Mutating a minibinder against a PqqD family protein

The target is a PqqD family protein from Dyadobacter sediminis.

Target sequence: MTTYSLKKQDLVHSTFGETSLWMIKENGHIVELNESAQFIIDLLSQQNQTADSILAAVCAEYDVAASECQSDVTQTIDDLVMAGLLDVC

Starting binder sequence: SEFEAELLRDGPFGSELYINGFRAIMRRIRERRLGIDKEKVRKVVEEVIEENRDKLAEALKHLSPEERKKKIKILIKLLTDLVLKYLKEEAAN

Here is the predicted structure of the unmutated complex.
Amino acid sequence: MTTYSLKKQDLVHSTFGETSLWMIKENGHIVELNESAQFIIDLLSQQNQTADSILAAVCAEYDVAASECQSDVTQTIDDLVMAGLLDVC
Amino acid sequence: SEFEAELLRDGPFGSELYINGFRAIMRRIRERRLGIDKEKVRKVVEEVIEENRDKLAEALKHLSPEERKKKIKILIKLLTDLVLKYLKEEAAN
Repeated sequence: MTTYSLKKQDLVHSTFGETSLWMIKENGHIVELNESAQFIIDLLSQQNQTADSILAAVCAEYDVAASECQSDVTQTIDDLVMAGLLDVC
Repeated sequence: SEFEAELLRDGPFGSELYINGFRAIMRRIRERRLGIDKEKVRKVVEEVIEENRDKLAEALKHLSPEERKKKIKILIKLLTDLVLKYLKEEAAN
């Protein structure tokens, strides 16, 4: 079972209004997260998550069926891992 | 390249703006020995942003000219804050 964790020690972030920037110390890359990606990051800031638990939380928060957003949630998680915000455990 | 700005778009989650200019900013801060000075750091951030305005305009092309100007001001503020936080953490270690 794949678990994801937020790489807190490798990140610096700042927020103003609706805009949040996250800097990955390892490579100096800076990403802006949209609202739903920030929601996913907030889940992971509280505890490690599986892809299924993230999907369930997204579906509950945005009132959508899992079949409607599973591929988008999976792609977002993969993008966050590739960008350096998440570790795979 | 020392600077890149890209949009990452994922279906219903909208976009993720990807900026790669931190090393260019830090090199200037260190070369000029600016320390942890908010106004001097902001000026370096502004320089790097201005030098890369075409890349940012392309990355933000979905925004109106007015929205793009507002977004760039917010980005300068947030990048300055990120650099200051990083410098403070580096000094503490």

All structures and effects on binding described here are computed predictions, not laboratory measurements.

1. How does binding shift, if at all, when the starting design, our first template, receives F13H/N20H/L82F? Prediction: it shifts sharply downward. Loop residue F13 lies against target S36, V58 and V73, whereas histidine moves to target E35 and Y62. In helix 3, the bulkier F82 adds target W22 and M23, but the binder shifts and its Y86 loses its packing. The mutant probably disturbs the fit at both sites.

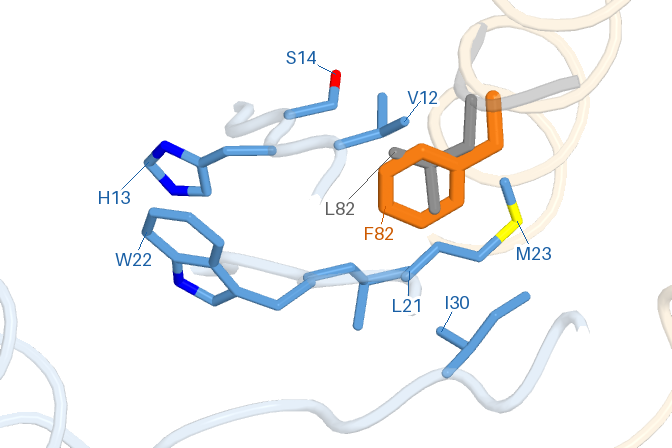
L82F among target V12, H13, L21, W22, M23 and I30, with the old side chain gray, the new one orange and target residues blue. Dashes in these pictures mark polar contacts in a single prediction; some don't hold up in repeat predictions, and the text doesn't count them.

2. Can G11A/E16D/L78M be regarded as beneficial for engaging the target? Prediction: no, it is detrimental. In helix 3, methionine keeps L78's contacts with target S14, F16 and L21 but trades T15 and T19 for S20. The binder's shorter D16 loses its light contacts, and its A11 only grazes the target. Branched leucine may fill the site better, though no mutation is isolated.

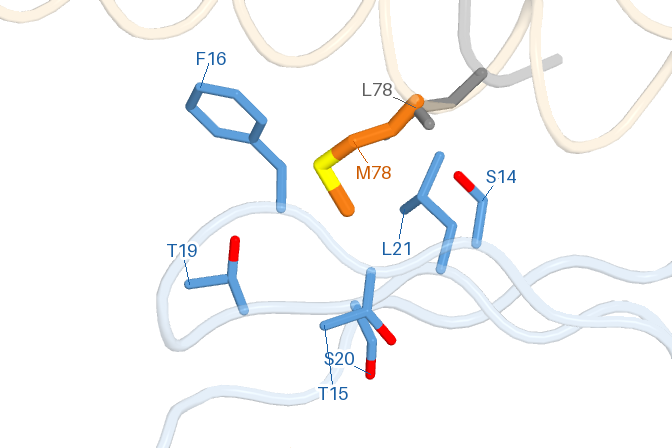
L78M beside target S14, T15, F16, T19, S20 and L21.

3. N20G/L78A/L82N would impair recognition of the target: true? Prediction: true, and severely. The mutant has no reliable bound arrangement. In the template, L78 and L82 cover a largely nonpolar surface including target V12, F16, L21 and I30. Shrinking one leucine and making the other polar plausibly removes that anchor.

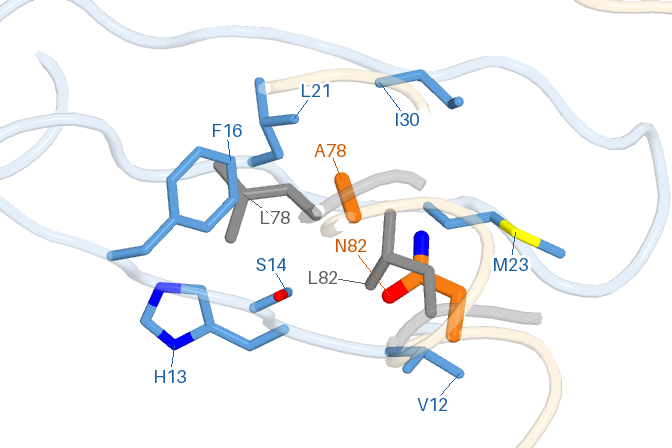
L82N and L78A with target V12, S14, F16, L21 and I30.

4. Would L17N/L75G/L78F hurt the binder's grip? Prediction: yes, it would weaken binding greatly. Binder position 17 loses its backbone hydrogen bond to target E32, and glycine leaves no side chain to meet target L21. The binder settles differently, with its F78 away from target F16 and T19. Strand pairing and helix packing seem to suffer together.

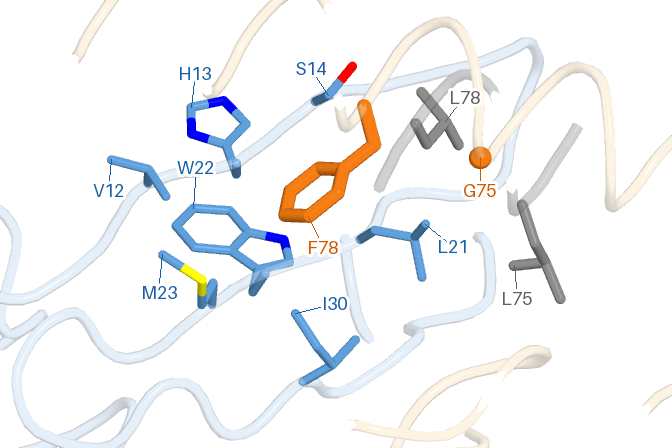
L78F and L75G with target S14, L21, M23 and I30.

5. A quick check on Y18R/I74L/L75F: gain, loss or wash? Prediction: a wash, so the template stays. Arginine gives up tyrosine's hydrogen bond to target H29. Binder L74 still covers target F16 and T19, while position 75 switches from target L21 to E32. These positions appear to allow some latitude.

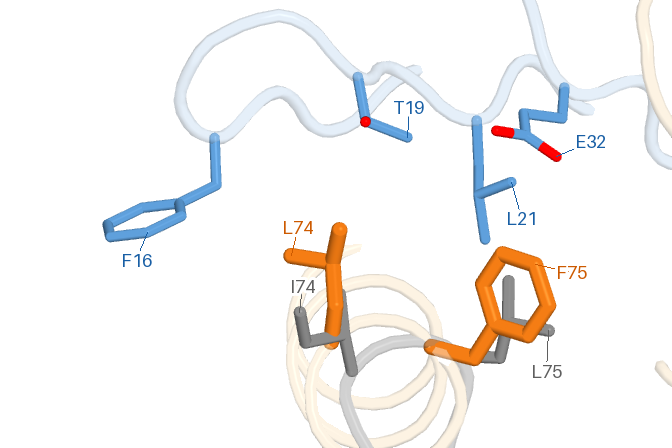
I74L and L75F near target F16, T19, L21 and E32.

6. Imagine a mutant differing from the template only by S15I/E16T/K71E. How would its affinity compare? Prediction: higher, and it becomes the template. In strand 2, isoleucine settles against target V31, L33, D79 and L80, while the backbone bond to target N34 passes from binder position 15 to G14. Threonine hydrogen-bonds to target E32, which the old glutamate only brushed. Nonpolar burial and the new pairing probably outweigh the change at binder position 71, where a salt bridge to target E32 becomes a meeting of like charges.

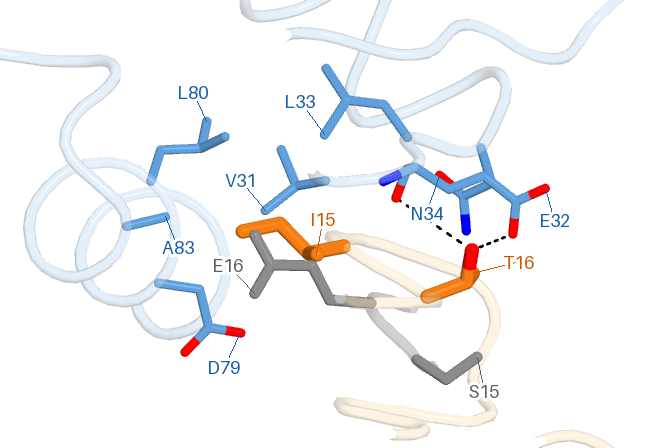
S15I and E16T with target V31, E32, L33, N34, D79 and L80, the old binder laid onto the new pose.

7. Which way does binding move, if at all, with E2D/I15V/K40E? Prediction: it hardly moves, and the template stays. Valine reaches the same target residues as isoleucine, suggesting that either branched hydrophobe serves. Binder positions 2 and 40 make no lasting contact before or after.

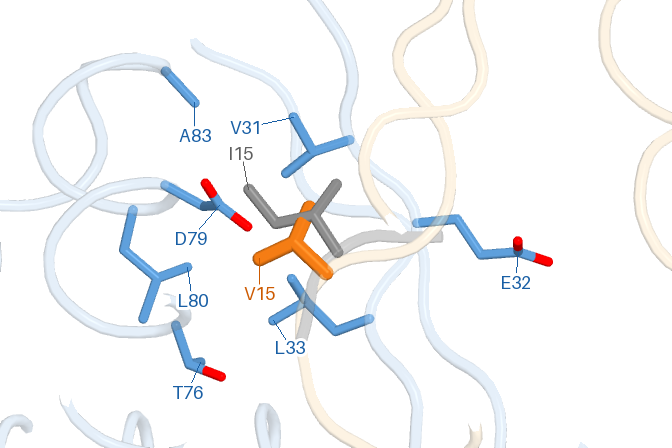
I15V among target V31, L33, D79 and L80.

8. Does E6I/E71K/K77D count as beneficial for engagement? Prediction: no, it is inconsequential and is not kept. Lysine restores the salt bridge to target E32, but aspartate loses the packing that binder K77 has on target F16. Position 6 stays clear of the target. A gain and a loss may cancel, or both may be small.

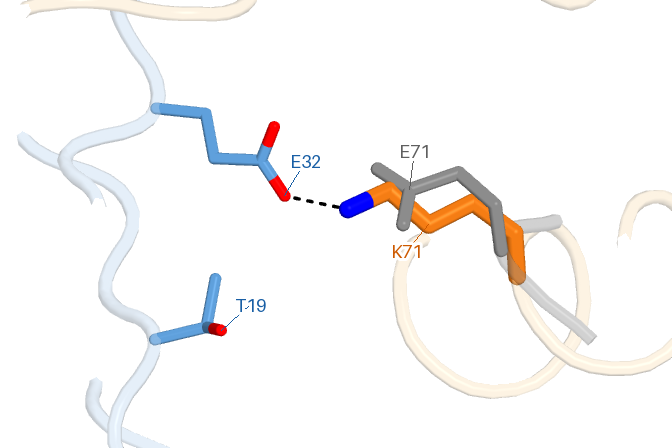
E71K with target T19 and E32.

9. Suppose we claim that F13Y/I15A/N20Y impairs recognition. Is that true? Prediction: true, recognition is impaired. Binder Y13 leaves target S36, V58 and V73 for V64 and C69, perhaps because its hydroxyl suits the original site poorly. Alanine gives up isoleucine's packing, and binder G14 loses its bonds to target N34. The new contact from binder Y20 to target G28 apparently cannot compensate.

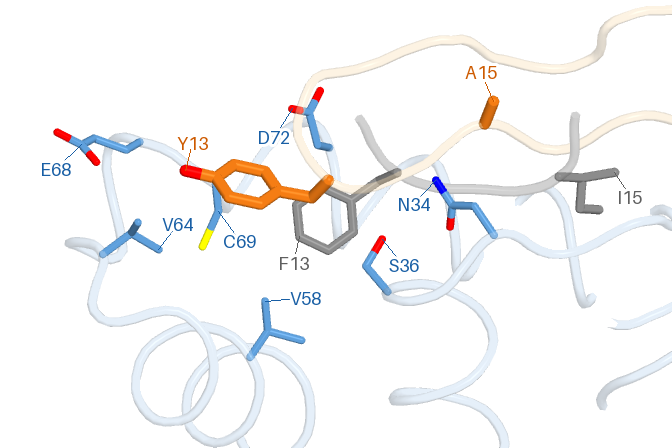
F13Y and I15A with target N34, S36, V58, V64, C69 and D72.

10. Would F13T/G14W/L78N loosen the binder's hold? Prediction: yes, drastically. No dependable pose emerges, so we can reason only from the template. There, F13 meets target V58 and V73, and L78 meets target F16 and L21. Making both polar probably undermines two separate anchors, and the tryptophan's share is unknown.

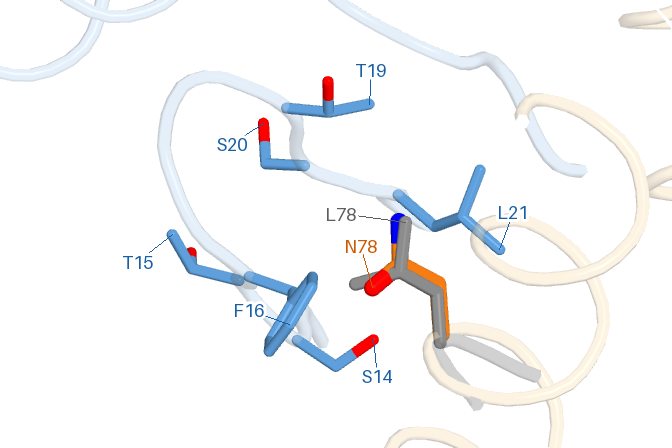
L78N with target S14, T15, F16, T19 and L21, the mutant laid onto the template's pose.

11. Gain, loss or wash for G11I/G14L/T16Y? Prediction: a large loss. Binder positions 14 and 16 lose their hydrogen bonds to target N34 and E32. The binder repositions, bringing its F3 onto target S36, V58 and Y62. Replacing both glycines may restrict the loop's shape, but the contacts cannot single out a cause.

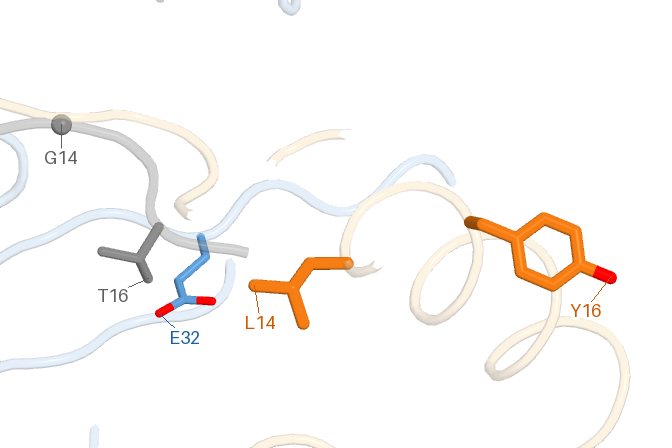
G14L and T16Y with target E32, the old binder laid onto the new pose.

12. Picture the template with only Y18I/I74M/Y86I changed. How does its affinity compare? Prediction: it is lower. Binder I18 cannot make tyrosine's hydrogen bond to target H29, position 74 moves from target F16 to T19, and position 86 trades target K25 for V12. Mutant 5 loses the same hydrogen bond without a net penalty, so the altered helix packing may matter more.

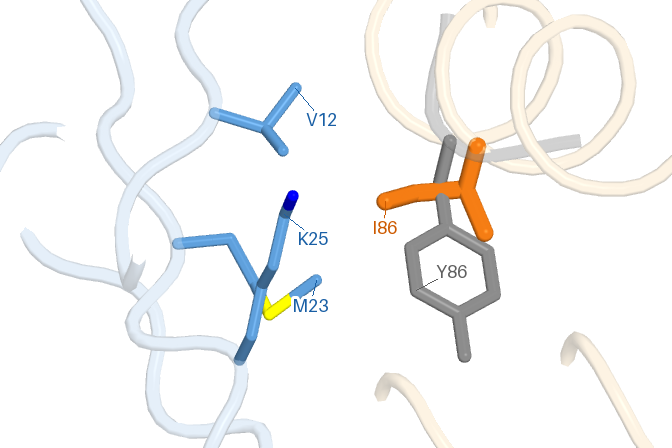
Y86I beside target V12, M23 and K25.

13. What shift in binding, if any, comes with I15S/E71K/K77D? Prediction: a downward one. Serine makes a backbone hydrogen bond to target N34 but abandons target V31, L33, D79 and L80. The neutral mutant 8 shares E71K/K77D, and its remaining mutation makes no steady contact. The comparison therefore points to lost hydrophobic packing at binder position 15.

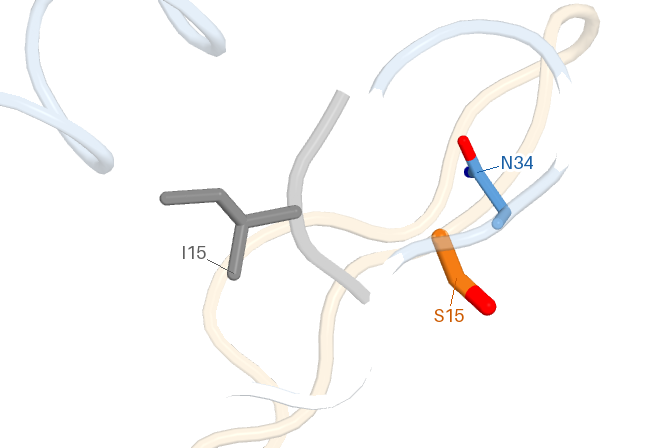
I15S with target N34, the old binder laid onto the new pose.

14. Is L17F/Y18Q/L79V beneficial for engaging the target? Prediction: no, it is detrimental. Phenylalanine preserves the backbone bond and packing with target E32. Glutamine leaves target H29 for V31, and the smaller valine leaves target L21 for I30. Binder T16 also loses a hydrogen bond to target E32, so several modest losses may add up.

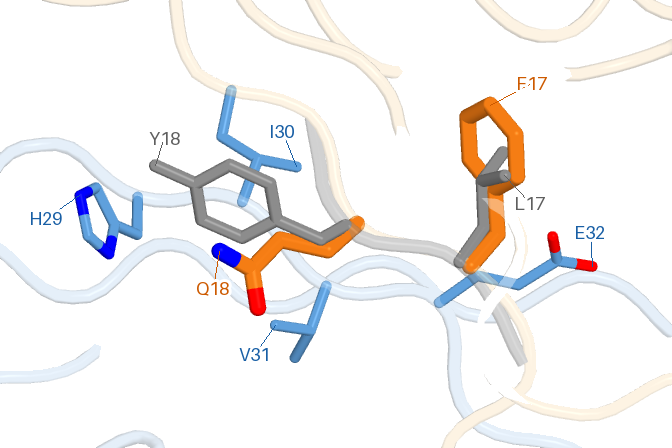
L17F and Y18Q along target H29, I30, V31 and E32.

15. True or false: G14Y/T16Y/D81H would impair recognition? Prediction: false, recognition stays steady, and the template is unchanged. The tyrosines keep the backbone bonds to target N34 and E32, and binder position 81 still only skims target S14. Position 14 thus need not be glycine, and T16Y alone is unlikely to explain mutant 11.

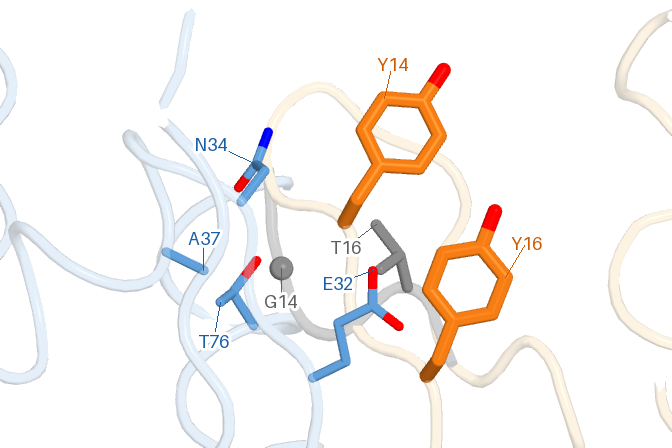
G14Y and T16Y with target E32, N34, A37 and T76.

16. Would F22Y/L75Y/E89K hurt the grip on the target? Prediction: yes, badly. In helix 1, Y22 keeps its contacts with target M23 and G28, while binder Y75 gains a hydrogen bond to target E32. Lysine at binder position 89 replaces a salt bridge to target K25 with like charges. That repulsion is a plausible cause, as is placing Y22's hydroxyl against a nonpolar patch.

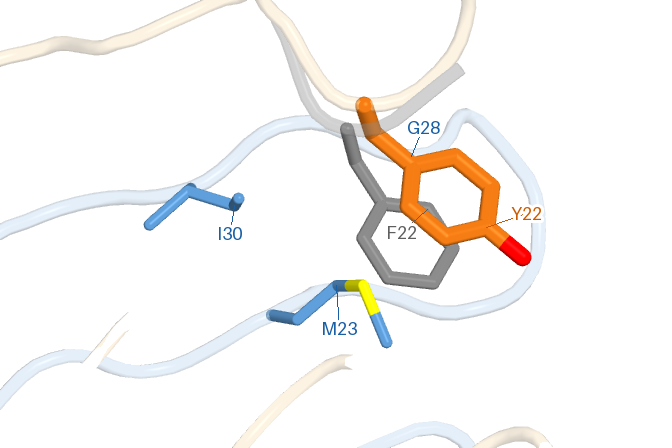
F22Y against target M23, G28 and I30.

17. And R9N/V41I/E71K: gain, loss or wash? Prediction: a gain, and this mutant becomes the template. In strand 1, asparagine replaces arginine's salt bridge to target D79 with a hydrogen bond. Binder K71 regains its salt bridge to target E32, binder F13 adds target A37, and position 41 stays off the interface. Relieving repulsion probably helps, but E71K also appears in mutants 8 and 13 without a net gain, so it cannot take sole credit.

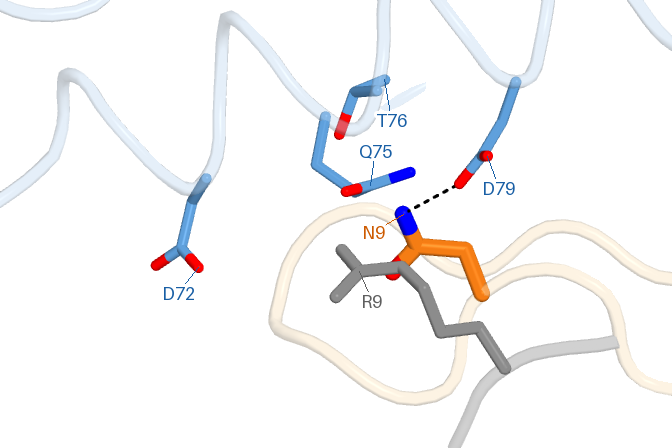
R9N near target D72, Q75, T76 and D79.

The best design overall is mutant 17, predicted to bind far better than the start. It carries R9N/S15I/E16T/V41I, with position 71 back to its original lysine.

Final sequence: SEFEAELLNDGPFGITLYINGFRAIMRRIRERRLGIDKEKIRKVVEEVIEENRDKLAEALKHLSPEERKKKIKILIKLLTDLVLKYLKEEAAN

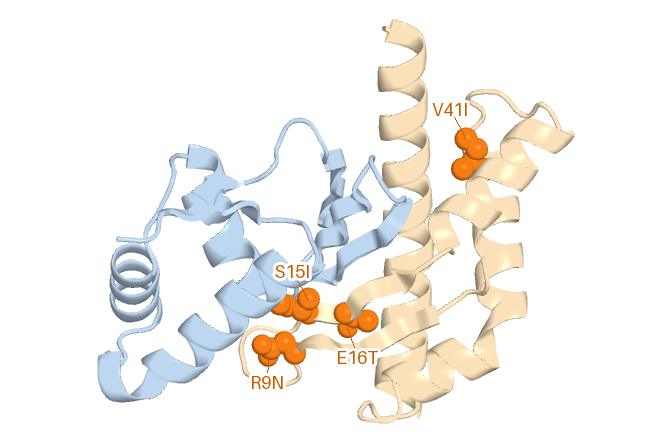
The final complex, with the target pale blue, the binder pale orange and side chains that differ from the start as orange spheres.

What, then, does this target want? The predictions favor a binder strand paired through its backbone with target I30, E32 and N34, which the final design achieves with Y18, T16 and the adjoining loop residue G14. Side chains at binder positions 14 and 16 can vary if that pairing survives. Nearby, they favor phenylalanine at position 13 against target V58 and V73, and isoleucine or valine at position 15 against target L33 and L80.

Across target V12, F16, L21, M23 and I30, the favored cover is leucine at binder positions 78 and 82, supported by F22, I74 and Y86. Charges are best kept complementary, with binder K71 facing target E32 and binder E89 facing target K25.

The predictions argue against polar replacements at binder positions 13, 78 and 82, alanine or serine at 15, lysine at 89, and replacing both loop glycines together. Even other hydrophobes at 78 or 82 appear only in mutants predicted to bind worse. Because mutations always come in groups, each of these preferences remains an inference.